The target is a thioesterase domain-containing protein from Pseudomonadota, possibly a single domain of it.

Target sequence: MPDTASAIPAGFRPIVMGGPFIEANGPLYGRWTGEKLQLGFRVEHRHTNPIGTCHGGMLASFCDMLLPAMTMYQGTDGRRSFLPTINLQIDYIGAAPLGAWVQGEGDVPQRTRTMVFAQALVAADGVPALRTSGIFRYRPPQDDAPLDFDPLRLREN

Starting minibinder: MTRRERLEIQRKMLRNQLEQFDRMERMIERSGNGKANKKPRRRLRKLKRRTERQLRAVERMMQ

Predicted complex (target, then binder):
Amino acid sequence: MPDTASAIPAGFRPIVMGGPFIEANGPLYGRWTGEKLQLGFRVEHRHTNPIGTCHGGMLASFCDMLLPAMTMYQGTDGRRSFLPTINLQIDYIGAAPLGAWVQGEGDVPQRTRTMVFAQALVAADGVPALRTSGIFRYRPPQDDAPLDFDPLRLREN
Amino acid sequence: MTRRERLEIQRKMLRNQLEQFDRMERMIERSGNGKANKKPRRRLRKLKRRTERQLRAVERMMQ
């Protein structure tokens, strides 16, 4: 049965991020509020475990996209960065049922010369699902590409 | 990065985690769905206590 009530919340646009893995497991959506980078996705049947809630691994993959995306927008100097994951921590609090809109946002509390630290809260239909934090290697690009403050094309109108 | 700098970052991140748990508790209280919130509330309390212990351990290592 199609779920027409599962429309994507206003202002979210599909994003291209994460390569073939996210292409197979997305789509993911993004929204820039002027202050926070938000990502989200709709839990579909292909994301679920046998009891009908979103697989923890899918949620972890979502977190691994959310945290770097936040660093591209919040406190950025506009330089393109290669951000391999060093550490990803997740505390699962509640389930994300089939059909739920999963949405996350957070903060980038620390940058060093070589690392970026980010943290976020994720909710399913407004009910807390998890908290996450991560450490990413901050590595300036090897070229002189122009500055880009909107790498996910969320500010274009 | 020095050992002291790592500990300072750890302390900051643990404090931020406690703030995240407090915000999640407030979200749960505002939802008004008491039955659906029992397991998340209980899990949050356990995680918060563990994080507090971790924070105290880091603070001791910085003395």

Every structure and outcome here is a computed view of the interface, and none comes from a laboratory measurement.

## Variant 1: I9V

Ile9, on the binder's first helix, rests against the target's Gln110 and Phe117. Shortening it to valine is computed to be unfavorable. Val9 keeps Phe117 but no longer reaches Gln110. Nearby, the binder's Lys12 loses its hydrogen bond to Gln110 and its Met13 leaves target Pro109, so the missing carbon seems to loosen this whole end of the helix.

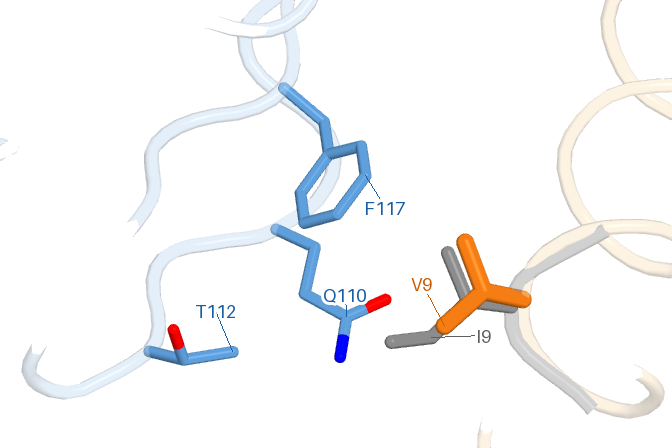
The I9V swap beside target Gln110, Thr112 and Phe117, with the old side chain gray, the new one orange and the target's residues blue. Throughout, dashed lines are the polar contacts of just the one model drawn; the text follows the consensus of the predictions, so the two can differ.

## Variant 2: Q20K

The binder's Gln20, midway along the first helix, lies against target Gln119 and Leu121 and hydrogen-bonds to Arg131 and the backbone of Ala120. Lysine here is computed to be unfavorable, and the binder can no longer be placed with confidence. An amide both donates and accepts hydrogen bonds, whereas lysine only donates and brings a positive charge toward Arg131, which may explain the loss.

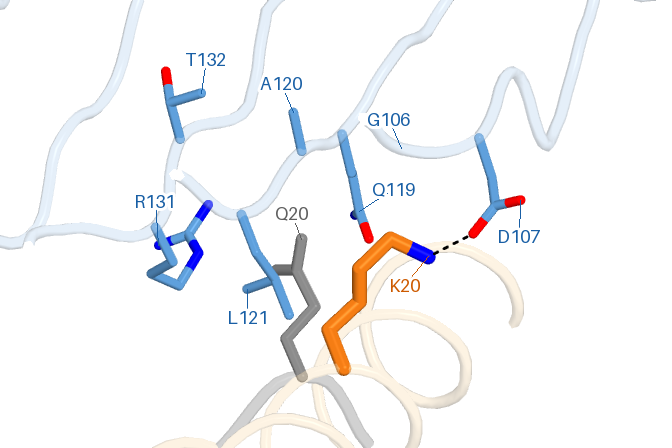
Q20K with target Gln119, Ala120, Leu121 and Arg131.

## Variant 3: R43M

On the binder's second helix, Arg43 leans on target Ile93. The swap to methionine is computed to be unfavorable. Met43 still touches Ile93, so the contacts offer no clear explanation, though a hydrophobic chain alone evidently does not replace the arginine.

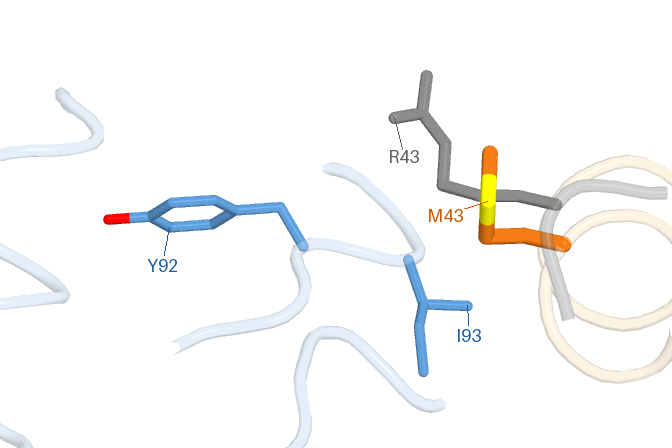
R43M next to target Tyr92 and Ile93.

## Variant 4: Q17R and K46M

The binder's Gln17, on the first helix, touches target Arg131, while its Lys46, on the second, has no lasting contact with the target. Together the swaps are computed to be favorable, and this variant becomes the running best.

Arg17 lies against Arg131 despite their like charges, and Met46 stays clear of the target. The binder's Phe21 now reaches target Asp91, and its Met24 reaches Arg131. Arginines can stack, particularly with an acidic group nearby, and the added packing may outweigh the repulsion. Neither swap is tested alone, so the credit cannot be assigned.

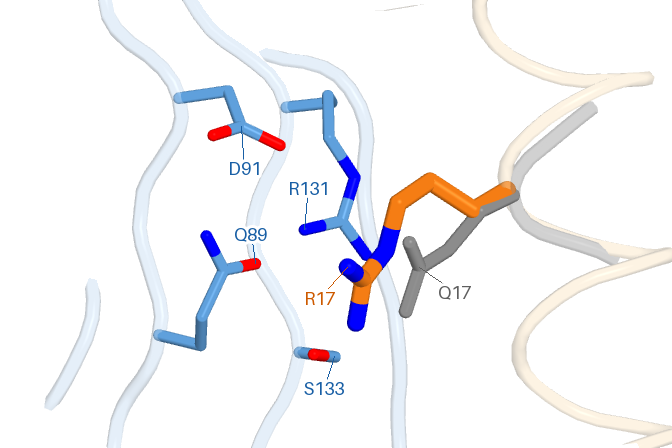
Q17R among target Gln89, Asp91, Arg131 and Ser133.

## Variant 5: M24Y

Met24, on the binder's first helix, sits in a largely hydrophobic patch formed by target Ile93, Leu121, Pro128, Leu130 and Arg131. Tyrosine is computed to be strongly unfavorable. The prediction settles on no reliable binding position, probably because a broad, rigid ring cannot follow a surface that methionine bends to fit.

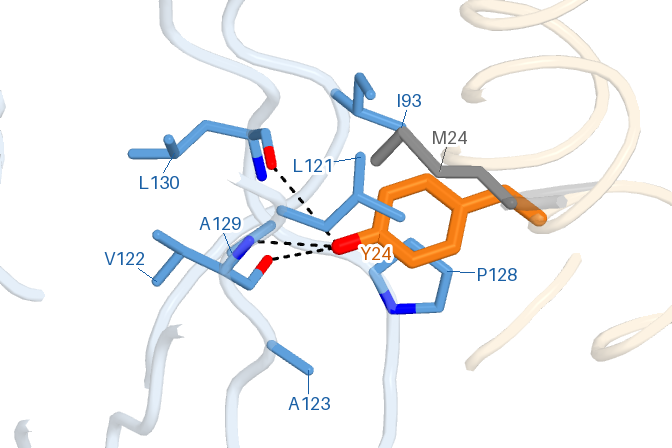
M24Y with target Ile93, Leu121, Pro128 and Leu130.

## Variant 6: K12I

From the first helix, the binder's Lys12 runs along target Pro109 and hydrogen-bonds to its backbone and to Gln110. The change to isoleucine is computed to be unfavorable. Ile12 holds no contact with the target, presumably lacking both the reach and the polar tip. The binder gains a hydrogen bond from Arg17 to target Gln89 and a salt bridge from Arg23 to target Asp107, but these do not make up the difference.

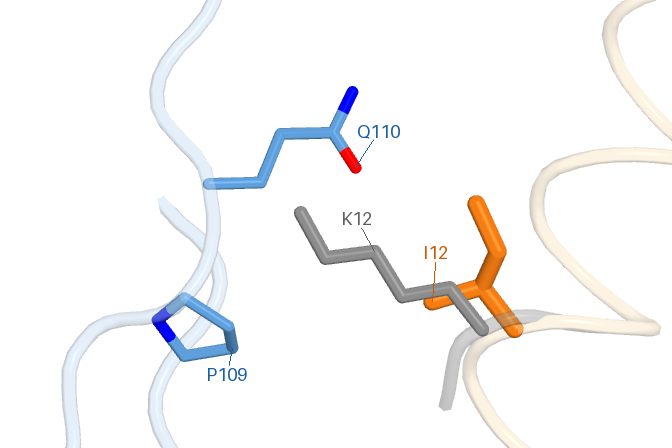
K12I beside target Pro109 and Gln110.

## Variant 7: R50I

Arg50, on the binder's second helix, makes no persistent contact with the target. Isoleucine in its place is computed to be unfavorable. Ile50 is also out of contact, and the binder's Arg17 gains a hydrogen bond to target Gln89, so the contacts do not account for the decline. Putting a beta-branched residue into a helix is one possible cost.

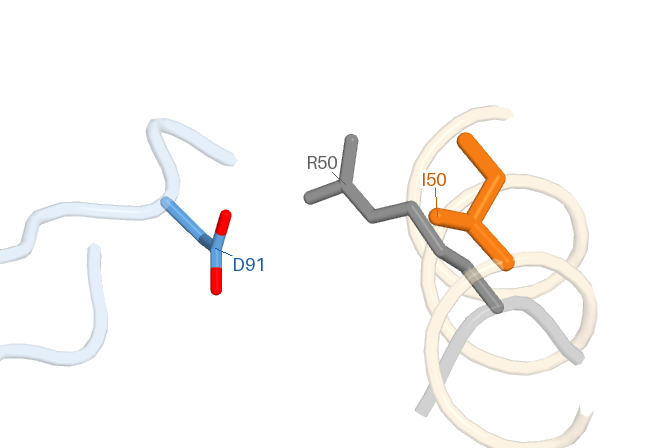
R50I near target Asp91.

## Variant 8: M24K

This swap puts lysine where the binder's Met24 meets target Ile93, Leu121, Pro128, Leu130 and Arg131. The result is computed to be highly unfavorable, with the binder's placement left uncertain. Lysine is flexible like methionine, but its charge would probably be buried among nonpolar groups and close to Arg131. Taken with the tyrosine, this suggests the site selects for both shape and hydrophobicity.

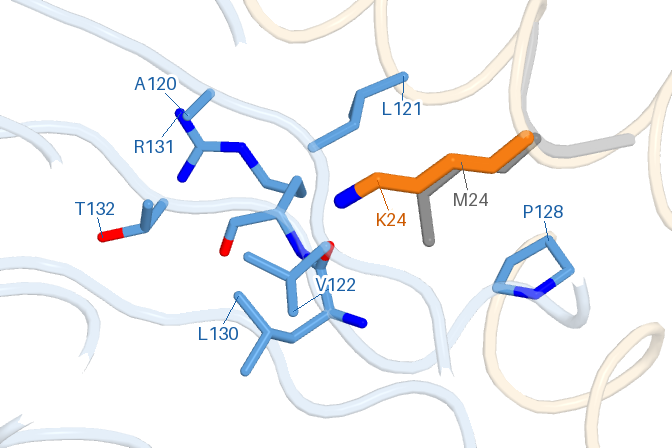
M24K, with the variant laid onto the earlier design's pose, near target Leu121, Pro128, Leu130 and Arg131.

## Variant 9: Q20F

In the running best, the binder's Gln20 touches target Gln119, Leu121 and Arg131 and keeps its hydrogen bonds to Arg131 and the Ala120 backbone. Phenylalanine is computed to be an unfavorable replacement. The ring covers the same residues but forms neither bond, and target Leu121 trades contact with the binder's Arg23 for its Met27. Filling the space is apparently not enough when polar groups on the target need partners.

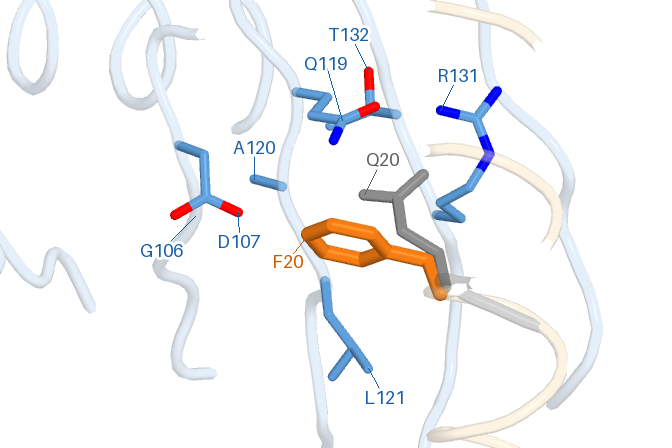
Q20F against target Gln119, Ala120, Leu121 and Arg131.

## Variant 10: K39G

Lys39, in the binder's second helix, does not engage the target. Replacing it with glycine is computed to be favorable, and the swap joins Q17R and K46M in the running best. Gly39 makes no contact either, leaving the gain unexplained by the interface. Glycine usually weakens helices, but this one is near the helix's start and might ease the turn leading into it.

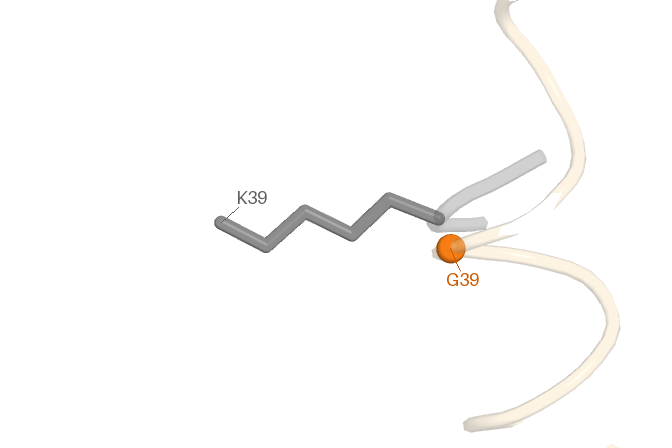
K39G, with no target residue close enough to be drawn.

## Variant 11: M1I and K12N

The binder's Met1, in the N-terminal loop, only grazes target Thr112 and Met115, while its Lys12 hydrogen-bonds to target Gln110 and the Pro109 backbone. The pair of swaps is computed to be unfavorable.

Neither new residue stays in touch with the target. The binder's Ile9 loses Gln110, and its Met13 shifts from Pro109 to target Ile135. Asparagine is polar but may be too short to do lysine's job, consistent with K12I, although M1I could also contribute.

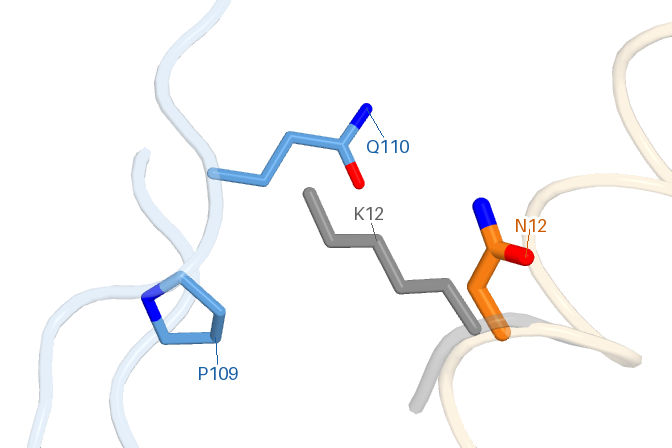
K12N beside target Pro109 and Gln110.

## Variant 12: E29N

Glu29, late in the binder's first helix, has no regular partner on the target. The swap to asparagine is computed to be roughly neutral and is not carried forward. Asn29 likewise stays off the interface, where losing this charge seems to matter little.

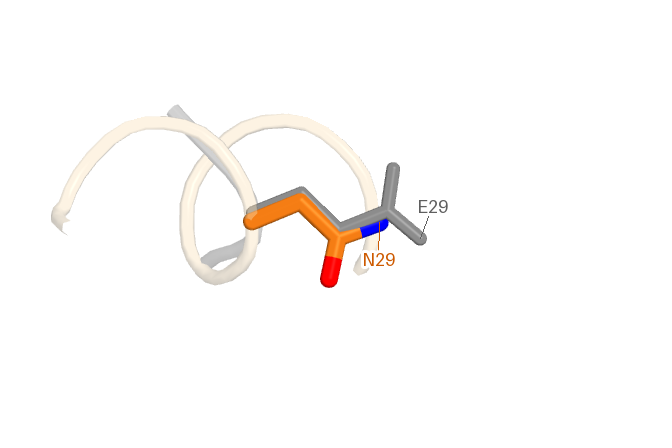
E29N, with no target residue near enough to show.

## Variant 13: M27N

The binder's Met27, also on the first helix, rests on target Pro128. With asparagine there, the design is computed to be markedly unfavorable relative to the running best. Asn27 gives up the proline, and the effect travels along the helix: Ile9 loses target Gln110, Lys12 loses its bond to the Pro109 backbone, and Met13 moves from Pro109 to Ile135. The hydrophobic contact at one end probably helps seat the other, and asparagine's poor helix propensity may add to the cost.

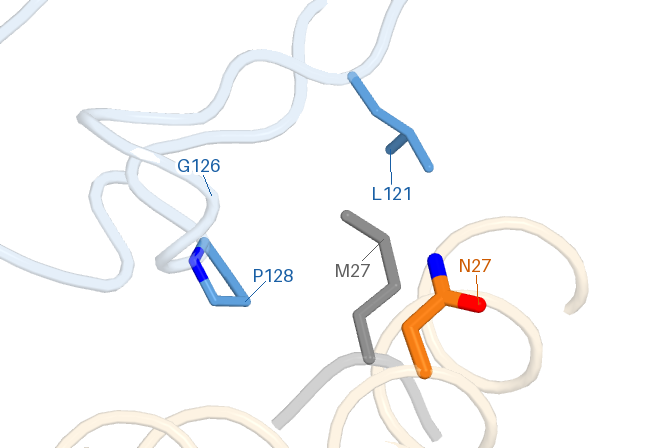
M27N near target Leu121, Gly126 and Pro128.

## Variant 14: M13F and Q20I

On the binder's first helix, Met13 contacts target Pro109 and Phe117, and Gln20 hydrogen-bonds to target Arg131 and the Ala120 backbone. This combination is computed to be strongly unfavorable.

Phe13 keeps only Phe117, which the binder's Ile9 now loses. Ile20 behaves like the earlier phenylalanine, covering Gln119, Ala120, Leu121 and Arg131 without hydrogen bonds, and Leu121 again exchanges the binder's Arg23 for Met27. Both the lost bonds and crowding by the new ring are plausible causes, and this variant cannot separate them.

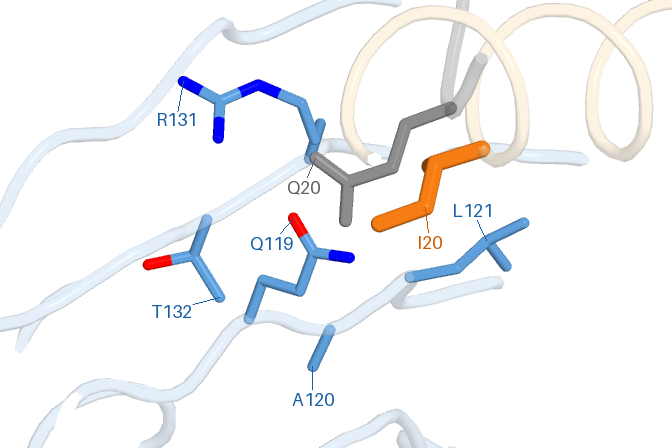
Q20I against target Gln119, Ala120, Leu121 and Arg131.

## Variant 15: M13K

Here lysine replaces the binder's Met13, which touches the nonpolar rings of target Pro109 and Phe117. The swap is computed to be unfavorable by a wide margin. Lys13 holds neither ring, the binder's Lys12 loses its hydrogen bonds, and Ile9 leaves Gln110. A salt bridge from the binder's Arg23 to target Asp107 does not compensate. Met13 appears to anchor its neighbors, using a mix of flexibility and hydrophobicity that neither lysine nor phenylalanine offers.

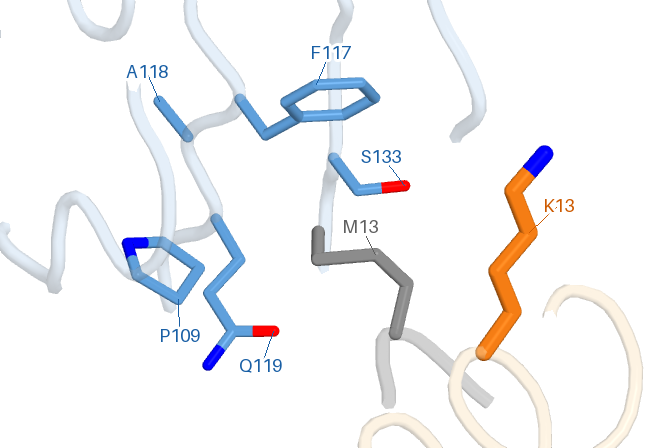
M13K with target Pro109, Phe117 and Gln119.

## Variant 16: M24L

Leucine is a conservative swap for the binder's Met24, in the patch of target Ile93, Leu121, Pro128, Leu130 and Arg131. It is computed to be unfavorable, though less so than tyrosine or lysine. Leu24 keeps most of the patch but misses Leu130. Farther along, the binder's Ile9 loses Gln110, Lys12 loses its backbone bond to Pro109, and Met13 loses Pro109 too. The chemistry suits the site, but the shorter, branched chain may seat the helix differently.

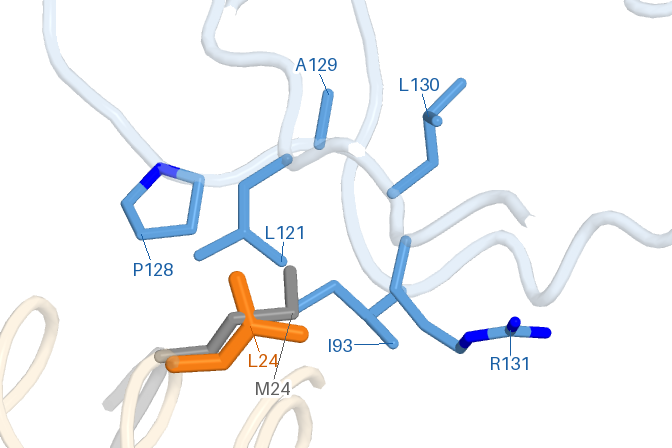
M24L among target Ile93, Leu121, Pro128, Leu130 and Arg131.

## Variant 17: N37T

Asn37, near the start of the binder's second helix, sits apart from the target. Threonine here is computed to be favorable and enters the running best. Thr37 is no more in contact than asparagine was, so any benefit is probably indirect, perhaps through the local backbone where the helix begins.

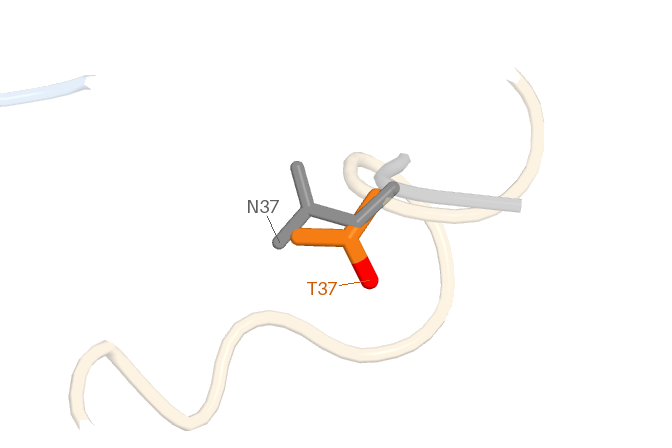
N37T, with no target residue within drawing range.

## The resulting design

The best design overall carries Q17R, N37T, K39G and K46M. It is computed to be far more favorable than the start, and its interface is predicted with confidence.

Final sequence: MTRRERLEIQRKMLRNRLEQFDRMERMIERSGNGKATKGPRRRLRMLKRRTERQLRAVERMMQ

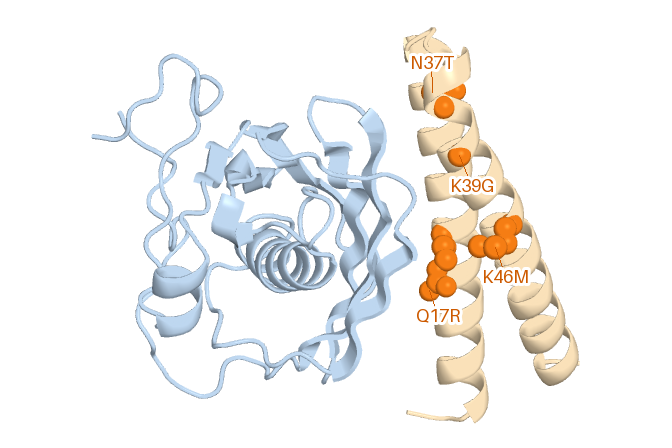
The whole final complex, with the target pale blue, the binder pale orange and the side chains that differ from the start as orange spheres.

## What this target wants

The predictions favor a helix laid across the target's strands and held at both ends. At one end, binder Ile9 and Met13 supply hydrophobic contact around target Phe117, Pro109 and Gln110, and Lys12 supplies a long hydrogen-bond donor for the loop. At the other, position 24 favors a long, unbranched, nonpolar chain against target Ile93, Leu121 and Pro128, and position 27 favors a hydrophobic partner for Pro128.

In the middle, glutamine is preferred at binder position 20, where it bonds to the target's Ala120 backbone and Arg131. Arg17 is accommodated beside Arg131, though its gain is shared with K46M. On the second helix, Arg43 is worth keeping: in the final model it touches target Ile93 and hydrogen-bonds to the Tyr92 backbone.

The predictions disfavor lysine at binder positions 13, 20 and 24, aromatic rings at 20 and 24, shorter side chains at 9, 12 and 27, and isoleucine at 50. With the main contacts preserved, they favor exploring residues near the start of the second helix, where swaps help without touching the target.